Side-chain swaps in a nanobody against a DUF302 protein

The target is a DUF302 domain-containing protein from Gammaproteobacteria.

Target sequence: MKASLKSLSDNIAQANDLFYLNNKSLDTVIGIMDKSLRKQGMQAEAISIDCVPLNKKIVFLLHDAKPDQADIAFGNKAGDINSTRQISLSELTVPVILTFMQEYFT

Starting nanobody, numbered sequentially along the chain: QLQLVESGGGLVQPGGSLRLSCEASGFSFLSQDLGWYRQAPGKQRELVAFIRFNGGTDYADSVKGRFTISRDNAKNTVYLQMNSLRPEDTAIYYCAALLFIGGLSRTYWGKGTPVTVSS

Modelled complex:
Amino acid sequence: MKASLKSLSDNIAQANDLFYLNNKSLDTVIGIMDKSLRKQGMQAEAISIDCVPLNKKIVFLLHDAKPDQADIAFGNKAGDINSTRQISLSELTVPVILTFMQEYFT
Amino acid sequence: QLQLVESGGGLVQPGGSLRLSCEASGFSFLSQDLGWYRQAPGKQRELVAFIRFNGGTDYADSVKGRFTISRDNAKNTVYLQMNSLRPEDTAIYYCAALLFIGGLSRTYWGKGTPVTVSS
């Protein structure tokens, strides 16, 4: 696992714990896609947060060609993207990730 | 959000050439399949040419050998070189992007650029 993916994964896990403290009815599942995108020929890795009761998910994509930023998609389990953002990895802190979760999942 | 802006359309004589451009902004170009579709009056929108994020291409049979799709990832731009144009190529040409993010996808459409092939 690359250091940037590990660092982001740790921040997401911590934000998820904090999210659950105030939203106990909203189960979330974290998934790591560290090999599947590369098998498809994309030089990228991703982490997802699935909010099961709401049929919503957030995906963070780390592309090798843009090592200092993440592409973020806000979508559903059917695979549709509702909106997207780009943000620097240095700004993807635990409070910022928690804000994304609060705004999208609540 | 991803935005697509087409240019390069216009009026051209049969046998002529045009080069269409589509510039994408607002998201990573490297995670998109890109294509050109067209819609003639009274007809449904049809695929013309498509180029995948890994470089593979597909063409409609009606344009093979005459049209060439390419992409410049540094400029976030996809091109359609149209040679040996015929009156039946007259249509509004739309740029399309299929964005992929970790199992999620969405198709985005440009507003279209008209191409008229007429004497």
């Amino acid at each position: 696992m690359k250091a940037s993916l590990k660092s982001l994964s740790d921040n997401i896990a911590q934000a998820n714990d904090l999210f659950y403290l105030n939203n106990k009815s909203l189960d979330t599942v974290i998934g790591i896609m560290d090999k599947s995108l590369r098998k498809q020929g994309m030089q990228a890795e991703a982490i997802s947060i699935d909010c099961v009761p709401l049929n919503k998910k957030i995906v963070f994509l780390l592309h090798d060609a843009k090592p200092d930023q993440a592409d973020i998609a806000f979508g559903n389990k059917a695979g549709d993207i509702n909106s997207t953002r780009q943000i620097s990895l240095s700004e993807l802190t635990v409070p910022v990730i928690l804000t994304f979760m609060q705004e999208y999942f609540t | 959000q991803l935005q697509l802006v087409e240019s390069g359309g216009g009026l051209v004589q049969p046998g002529g050439s045009l080069r269409l451009s589509c510039e994408a902004s607002g998201f990573s170009f490297l995670s998109q399949d890109l294509g050109w579709y067209r819609q003639a009056p009274g007809k449904q929108r049809e695929l013309v040419a498509f180029i995948r994020f890994n470089g593979g291409t597909d063409y409609a049979d009606s344009v093979k050998g005459r049209f060439t799709i390419s992409r410049d990832n540094a400029k976030n731009t996809v091109y359609l070189q149209m040679n040996s144009l015929r009156p039946e190529d007259t249509a509004i040409y739309y740029c399309a992007a299929l964005l992929f993010i970790g199992g999620l996808s969405r198709t985005y459409w440009g507003k279209g650029t008209p191409v008229t092939v007429s004497s």

All the structures and binding outcomes here come from computation, and none has been measured.

Q: What verdict would you give Ser31→Val, in the nanobody's CDR1, for binding the target?

A: Unfavourable; predicted binding goes down. Ser31 rests against the target's Met42. Valine would seem a natural partner for methionine, but the variant has no reliable modelled placement, so contacts cannot explain the loss. The starting sequence remains the working design, on which swaps are made and judged.

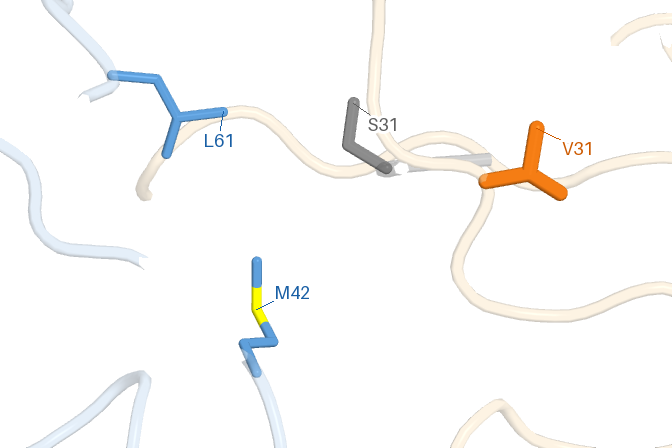
Ser31→Val beside Met42 and Leu61, with the old side chain in gray, the new one in orange and the target's residues in blue. Here and below, any dashes link polar atoms that lie close in one sampled model; only those that persist from model to model count as bonds in the text.

Q: Is binding better after Gly102→Lys, in CDR3, or not?

A: It is predicted to be far worse. Gly102 only grazes the target's Met33 and Val59, and with lysine the binding position becomes uncertain. The loop may need glycine's flexibility, or lack room for a long, charged side chain beside these nonpolar residues. Glycine stays.

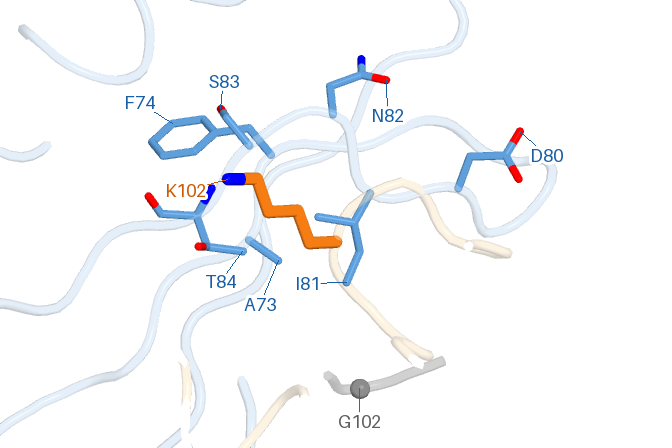
Gly102→Lys laid onto the earlier design's pose, with target residues including Ala73, Phe74 and Ile81.

Q: Should the Phe53→Leu variant, altered in CDR2, be considered a downgrade from the working design?

A: Yes, a predicted downgrade. Phe53 lies against the target's Met42, while the leucine variant finds no convincing fit. Aromatic rings pair well with methionine, and the smaller leucine may cover it less fully. The swap is dropped.

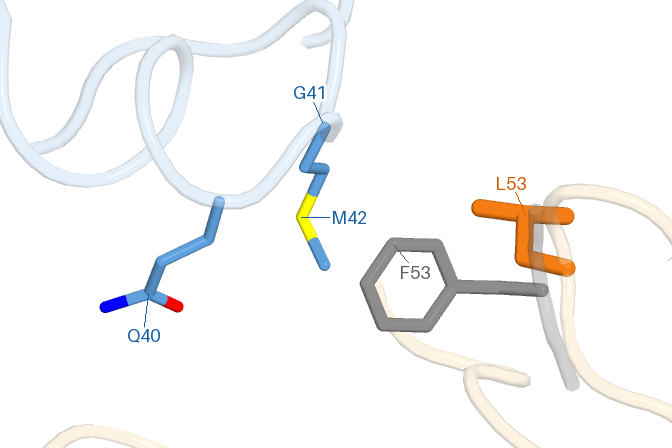
Phe53→Leu overlaid on the earlier pose, with the target's Gln40, Gly41 and Met42.

Q: Assuming the CDR3 variant Ile101→Ser were built, would it beat the working design at binding the target?

A: Probably not; it is expected to fall far short. Ile101 sits on the target's Val59 and Ala73, two nonpolar strand residues. Serine yields no dependable complex, plausibly because a small polar group leaves that patch uncovered. Isoleucine is kept.

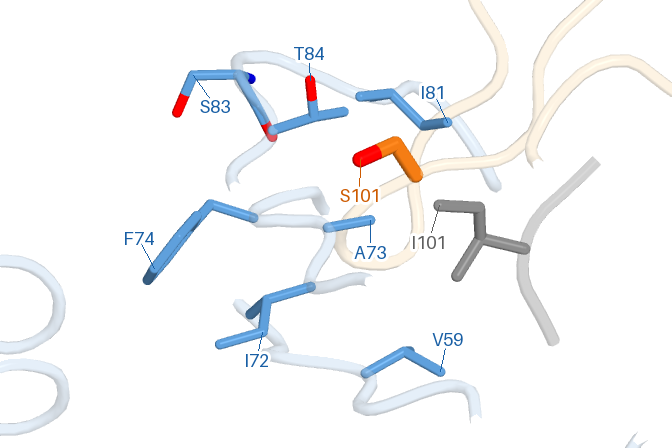
Ile101→Ser placed on the earlier pose, with target residues including Val59, Ile72 and Ala73.

Q: What is the verdict on Ser105→Lys, also in CDR3?

A: Very unfavourable; computed binding drops sharply. Ser105 makes a backbone-to-backbone hydrogen bond with the target's Gly79, and the variant cannot be placed with confidence. Lysine has the same backbone groups, so that bond alone does not explain the result, though added bulk or charge might disturb the loop. Serine stays.

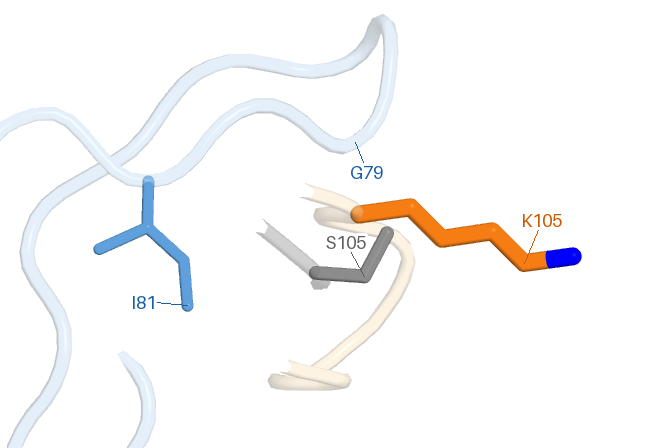
Ser105→Lys superimposed on the earlier pose, with the target's Gly79 and Ile81.

Q: Is binding better after Leu104→Tyr, in CDR3, or not?

A: No, the prediction is worse. Leu104 nestles among the target's Lys57, Val59, Ala73, Gly79 and Ile81, where strands meet a loop. The tyrosine variant settles into no clear arrangement, and its longer, rigid ring with a polar tip may fit this spot poorly. The working design is unchanged.

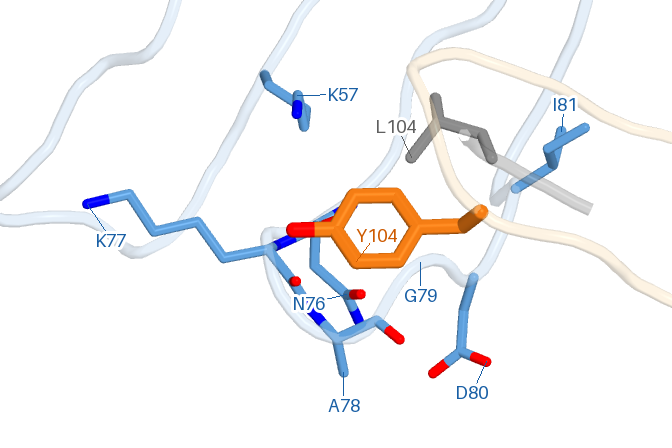
Leu104→Tyr laid over the earlier pose, with target residues including Lys57, Gly79 and Ile81.

Q: Should Leu104→Ala count as a downgrade from the working design?

A: Yes, a large predicted downgrade. A lone methyl group probably cannot span the target surface from Lys57 to Ile81 that leucine covers, and no trustworthy complex emerges. Together with the tyrosine result, this suggests that the site needs nonpolar bulk of a particular shape. Leucine is retained.

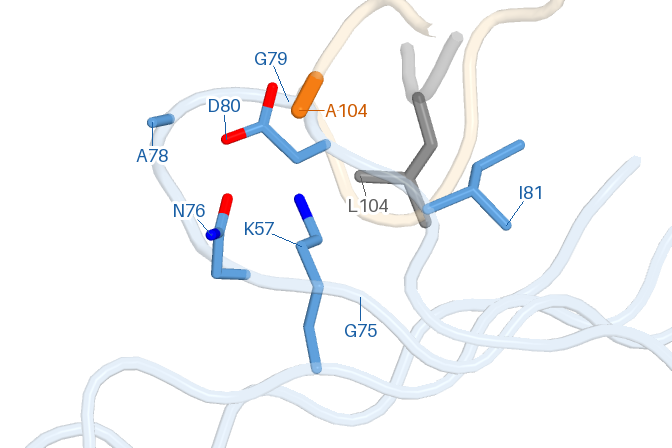
Leu104→Ala set on the earlier pose, with target residues including Lys57, Gly75 and Ile81.

Q: If the CDR1 variant Ser28→Asp were built, would it beat the working design?

A: Probably not; its modelled binding is much weaker. Ser28 brushes the target's Lys66, Asp71 and Gln86, whereas the variant's position on the target is unresolved. Repulsion between the new negative charge and Asp71 is one possible cause, despite the nearby lysine. The swap is set aside.

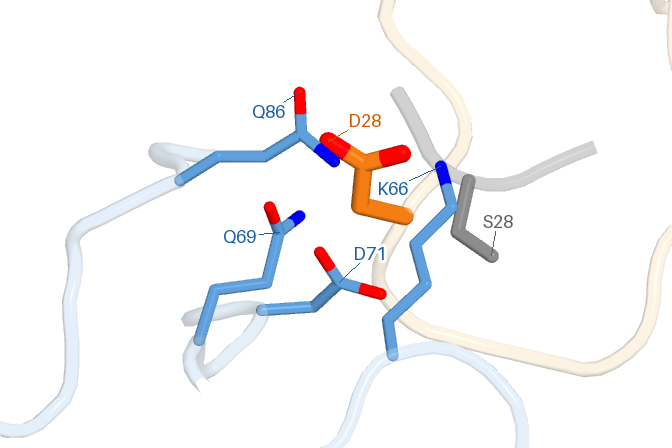
Ser28→Asp overlaid on the earlier pose, with the target's Lys66, Gln69, Asp71 and Gln86.

Q: What verdict would you give Gln32→Leu, in CDR1?

A: Very favourable; predicted binding goes up greatly. Neither glutamine nor leucine keeps a lasting contact with the target here, although the nanobody's Gln1 gains a hydrogen bond to the target's Thr84. The effect is presumably indirect: leucine may improve packing within the nanobody and steady its binding loops. This variant becomes the working design.

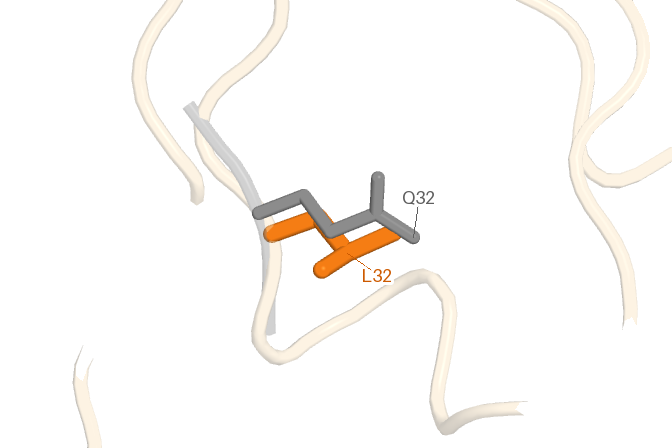
Gln32→Leu, with no target residue close enough to be drawn.

Q: Is binding better after the CDR1 pair Ser28→Asn/Ser31→Val, or not?

A: Better, yes, by prediction. In the working design Ser28 has a backbone hydrogen bond to the target's Asp71; asparagine keeps it and also leans on the target's His63. Val31 retains serine's contact with the target's Met42 and reaches Leu61 as well, a sensible setting for a nonpolar side chain.

Neither swap can take sole credit. Ser31→Val alone fares worse in the starting sequence, so its effect may depend on Leu32, Asn28 or both. The two swaps join Leu32 in the working design.

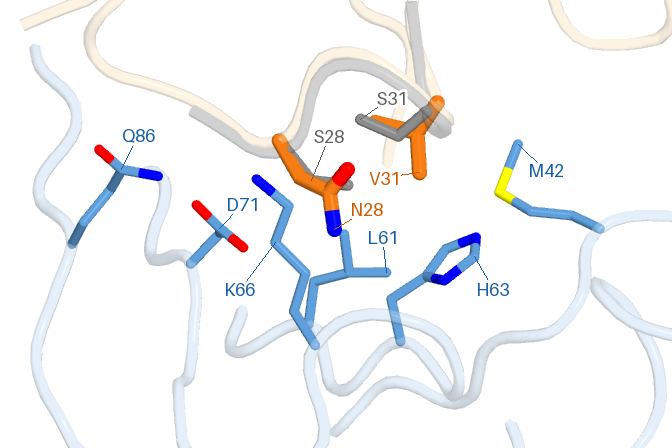
Ser28→Asn/Ser31→Val, with target residues including Met42, Leu61, His63 and Asp71.

Q: Should Asn28→Arg/Leu104→Tyr, spanning CDR1 and CDR3, be considered a downgrade?

A: Yes, a steep one in the predictions. Beforehand, Asn28 engages the target's His63 and Asp71, and Leu104 fits against its Lys57, Val59, Gly75, Gly79 and Ile81. Afterwards there is no reliable binding geometry. Tyrosine already does worse alone in the starting sequence, and arginine may be too long for its site, but their shares cannot be separated. Neither is carried forward.

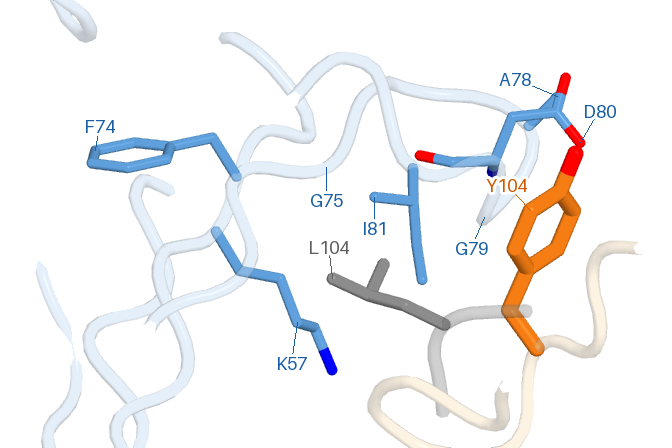
The Leu104→Tyr swap laid onto the earlier pose, with target residues including Lys57, Gly75, Gly79 and Ile81.

Q: Assuming the CDR3 variant Tyr108→Met were built, would it beat the working design?

A: Probably not; it is computed to fall far behind. Tyr108 only skims the target's Ile81 and Thr84, yet with methionine the complex is poorly defined. Such light contacts do not account for so large a loss; perhaps the ring supports the shape of CDR3. Tyrosine stays.

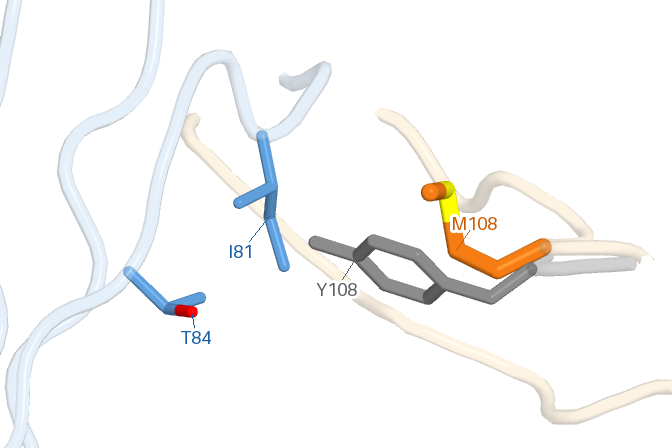
Tyr108→Met superimposed on the earlier pose, with the target's Ile81 and Thr84.

Q: What is the verdict on Phe100→Asp, in CDR3?

A: Favourable; predicted binding rises. Neither side chain touches the target consistently. Nearby, Leu104 picks up contact with the target's Ala73, while Ile101 loses contact with the target's Leu61 and Ser105 loses a backbone hydrogen bond to its Ile81. These mixed shifts give no clear explanation, though aspartate may suit the position if it faces water. Asp100 enters the working design.

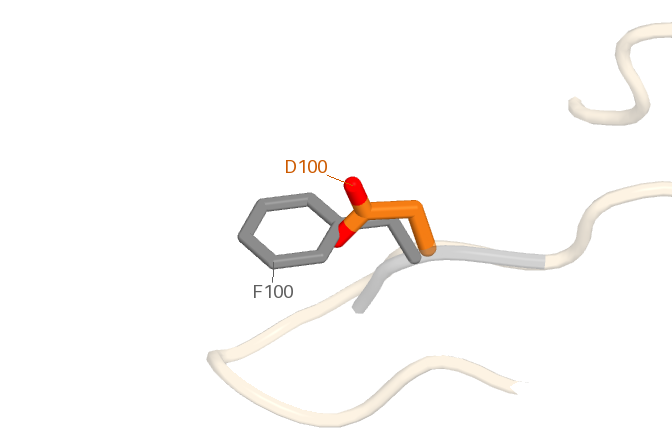
Phe100→Asp, with no target residue near enough to appear.

Q: Is binding better after Phe27→Tyr, in CDR1, or not?

A: No, it is modelled as worse. Phe27 lies across the target's Leu61, Asp71 and Thr84. Tyrosine adds a hydrogen bond to the backbone of Asp71 and trades Leu61 for Ile72. Next door, the nanobody's Asn28 gives up the target's His63 and its backbone bond to Asp71, instead resting against Lys66 and Asp71 and hydrogen-bonding to the latter differently. Accommodating the hydroxyl seems to shift CDR1 at a cost that the new bonds do not repay. Phenylalanine is kept.

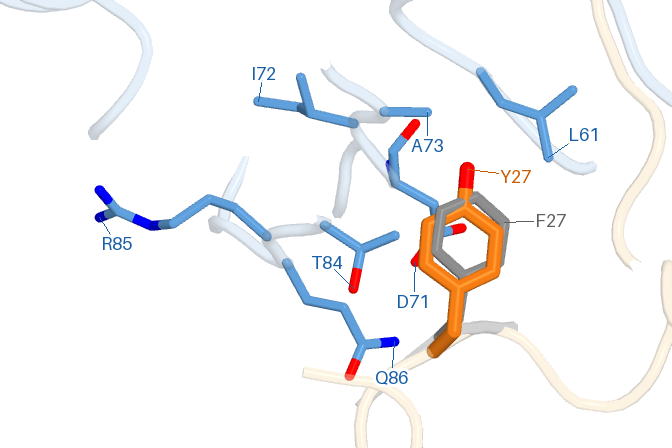
Phe27→Tyr, with target residues including Leu61, Asp71, Ile72 and Thr84.

Q: Should Phe27→Arg count as a downgrade from the working design?

A: Yes, a major predicted downgrade. Arginine abandons phenylalanine's partners for a backbone hydrogen bond to the target's Lys66 and contact with Gln86. The nanobody's Gln1 and Asn28 lose their packing against the target's Ser83 and His63 respectively, and its Leu2 loses a backbone bond to Thr84. In CDR3, Ile101 gains the target's Ala73 and Ser105 regains its bond to Ile81, apparently without compensating. A flexible, charged chain seems a poor substitute for a nonpolar ring on these strands, and Phe27 stays.

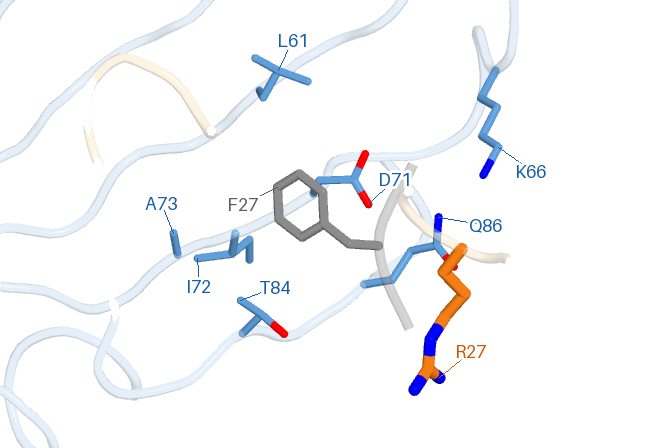
Phe27→Arg, with target residues including Leu61, Lys66, Asp71 and Gln86.

Q: If Phe53→Leu/Ile101→Leu, spanning CDR2 and CDR3, were built, would it beat the working design?

A: Probably not; it is expected to bind far less well. Leu53 still meets the target's Met42 but loses phenylalanine's contact with Gly41. Residue 101 moves from the target's Val59 to Met42 and Leu61. Farther off, Phe27 loses the target's Leu61, Leu2 loses its backbone bond to Thr84, and Asn28 loses its backbone bond to Asp71 while gaining contact with Lys66.

Both swaps preserve nonpolar character, so shape is the likely issue. Phe53→Leu alone is unfavourable in the starting sequence, but the part played by Leu101 is not isolated. Neither swap is kept.

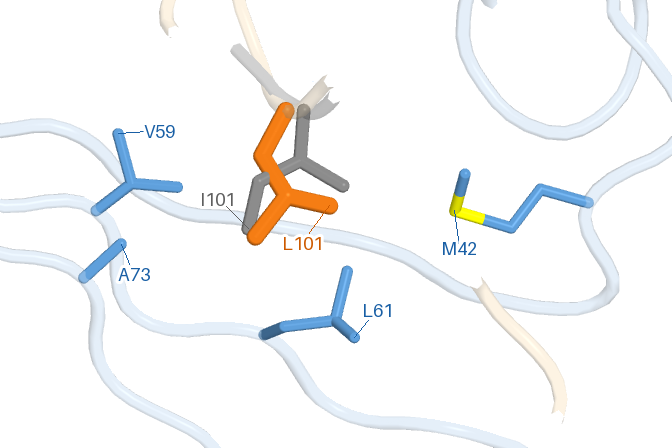
The Ile101→Leu swap, with the target's Met42, Val59, Leu61 and Ala73.

The best design overall carries Ser28→Asn/Ser31→Val/Gln32→Leu/Phe100→Asp. It has a confidently modelled interface and is predicted to bind far better than the start.

Final sequence: QLQLVESGGGLVQPGGSLRLSCEASGFNFLVLDLGWYRQAPGKQRELVAFIRFNGGTDYADSVKGRFTISRDNAKNTVYLQMNSLRPEDTAIYYCAALLDIGGLSRTYWGKGTPVTVSS

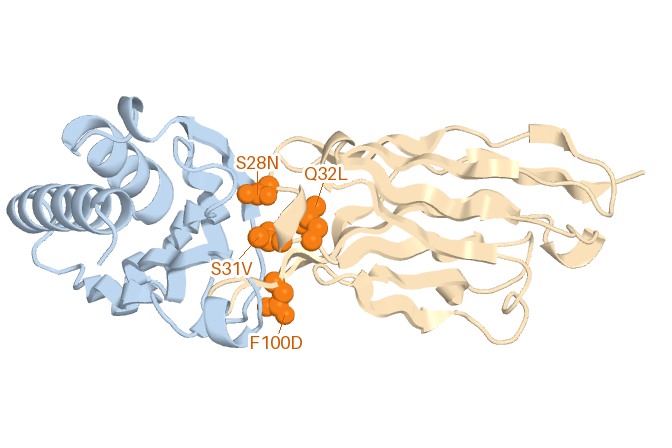
The whole final complex, with the target in pale blue, the nanobody in pale orange and the side chains that differ from the start as orange spheres.

Against this target, the predictions favour closely fitted nonpolar side chains bordered by backbone hydrogen bonds. In CDR3, that means leucine at 104 for the patch around the target's Lys57, Val59, Ala73 and Ile81, isoleucine at 101 on Val59, and Leu99 on Ile81. The nanobody's Gly102, Ser105 and Arg106 make backbone-mediated bonds with the target's Lys57, Gly79 and Ile81 respectively, and its Gln1 and Leu2 bond to Thr84.

In CDR1 and CDR2, they favour phenylalanine at 27 over the target's Leu61, Asp71 and Thr84, and at 53 against Gly41 and Met42. Asn28 and Val31 are favoured as a pair, the neutral amide joining the nanobody's Leu30 at the target's His63 and the valine covering Met42 and Leu61. Leucine at 32 and aspartate at 100 help without any steady target contact.

The predictions disfavour charged replacements at 27, 28, 102 and 105, an added hydroxyl at 27, leucine at 53, serine at 101, and alanine or tyrosine at 104. They also caution against treating light contact as freedom to change, since the swaps at Gly102 and Tyr108 both bring large predicted losses.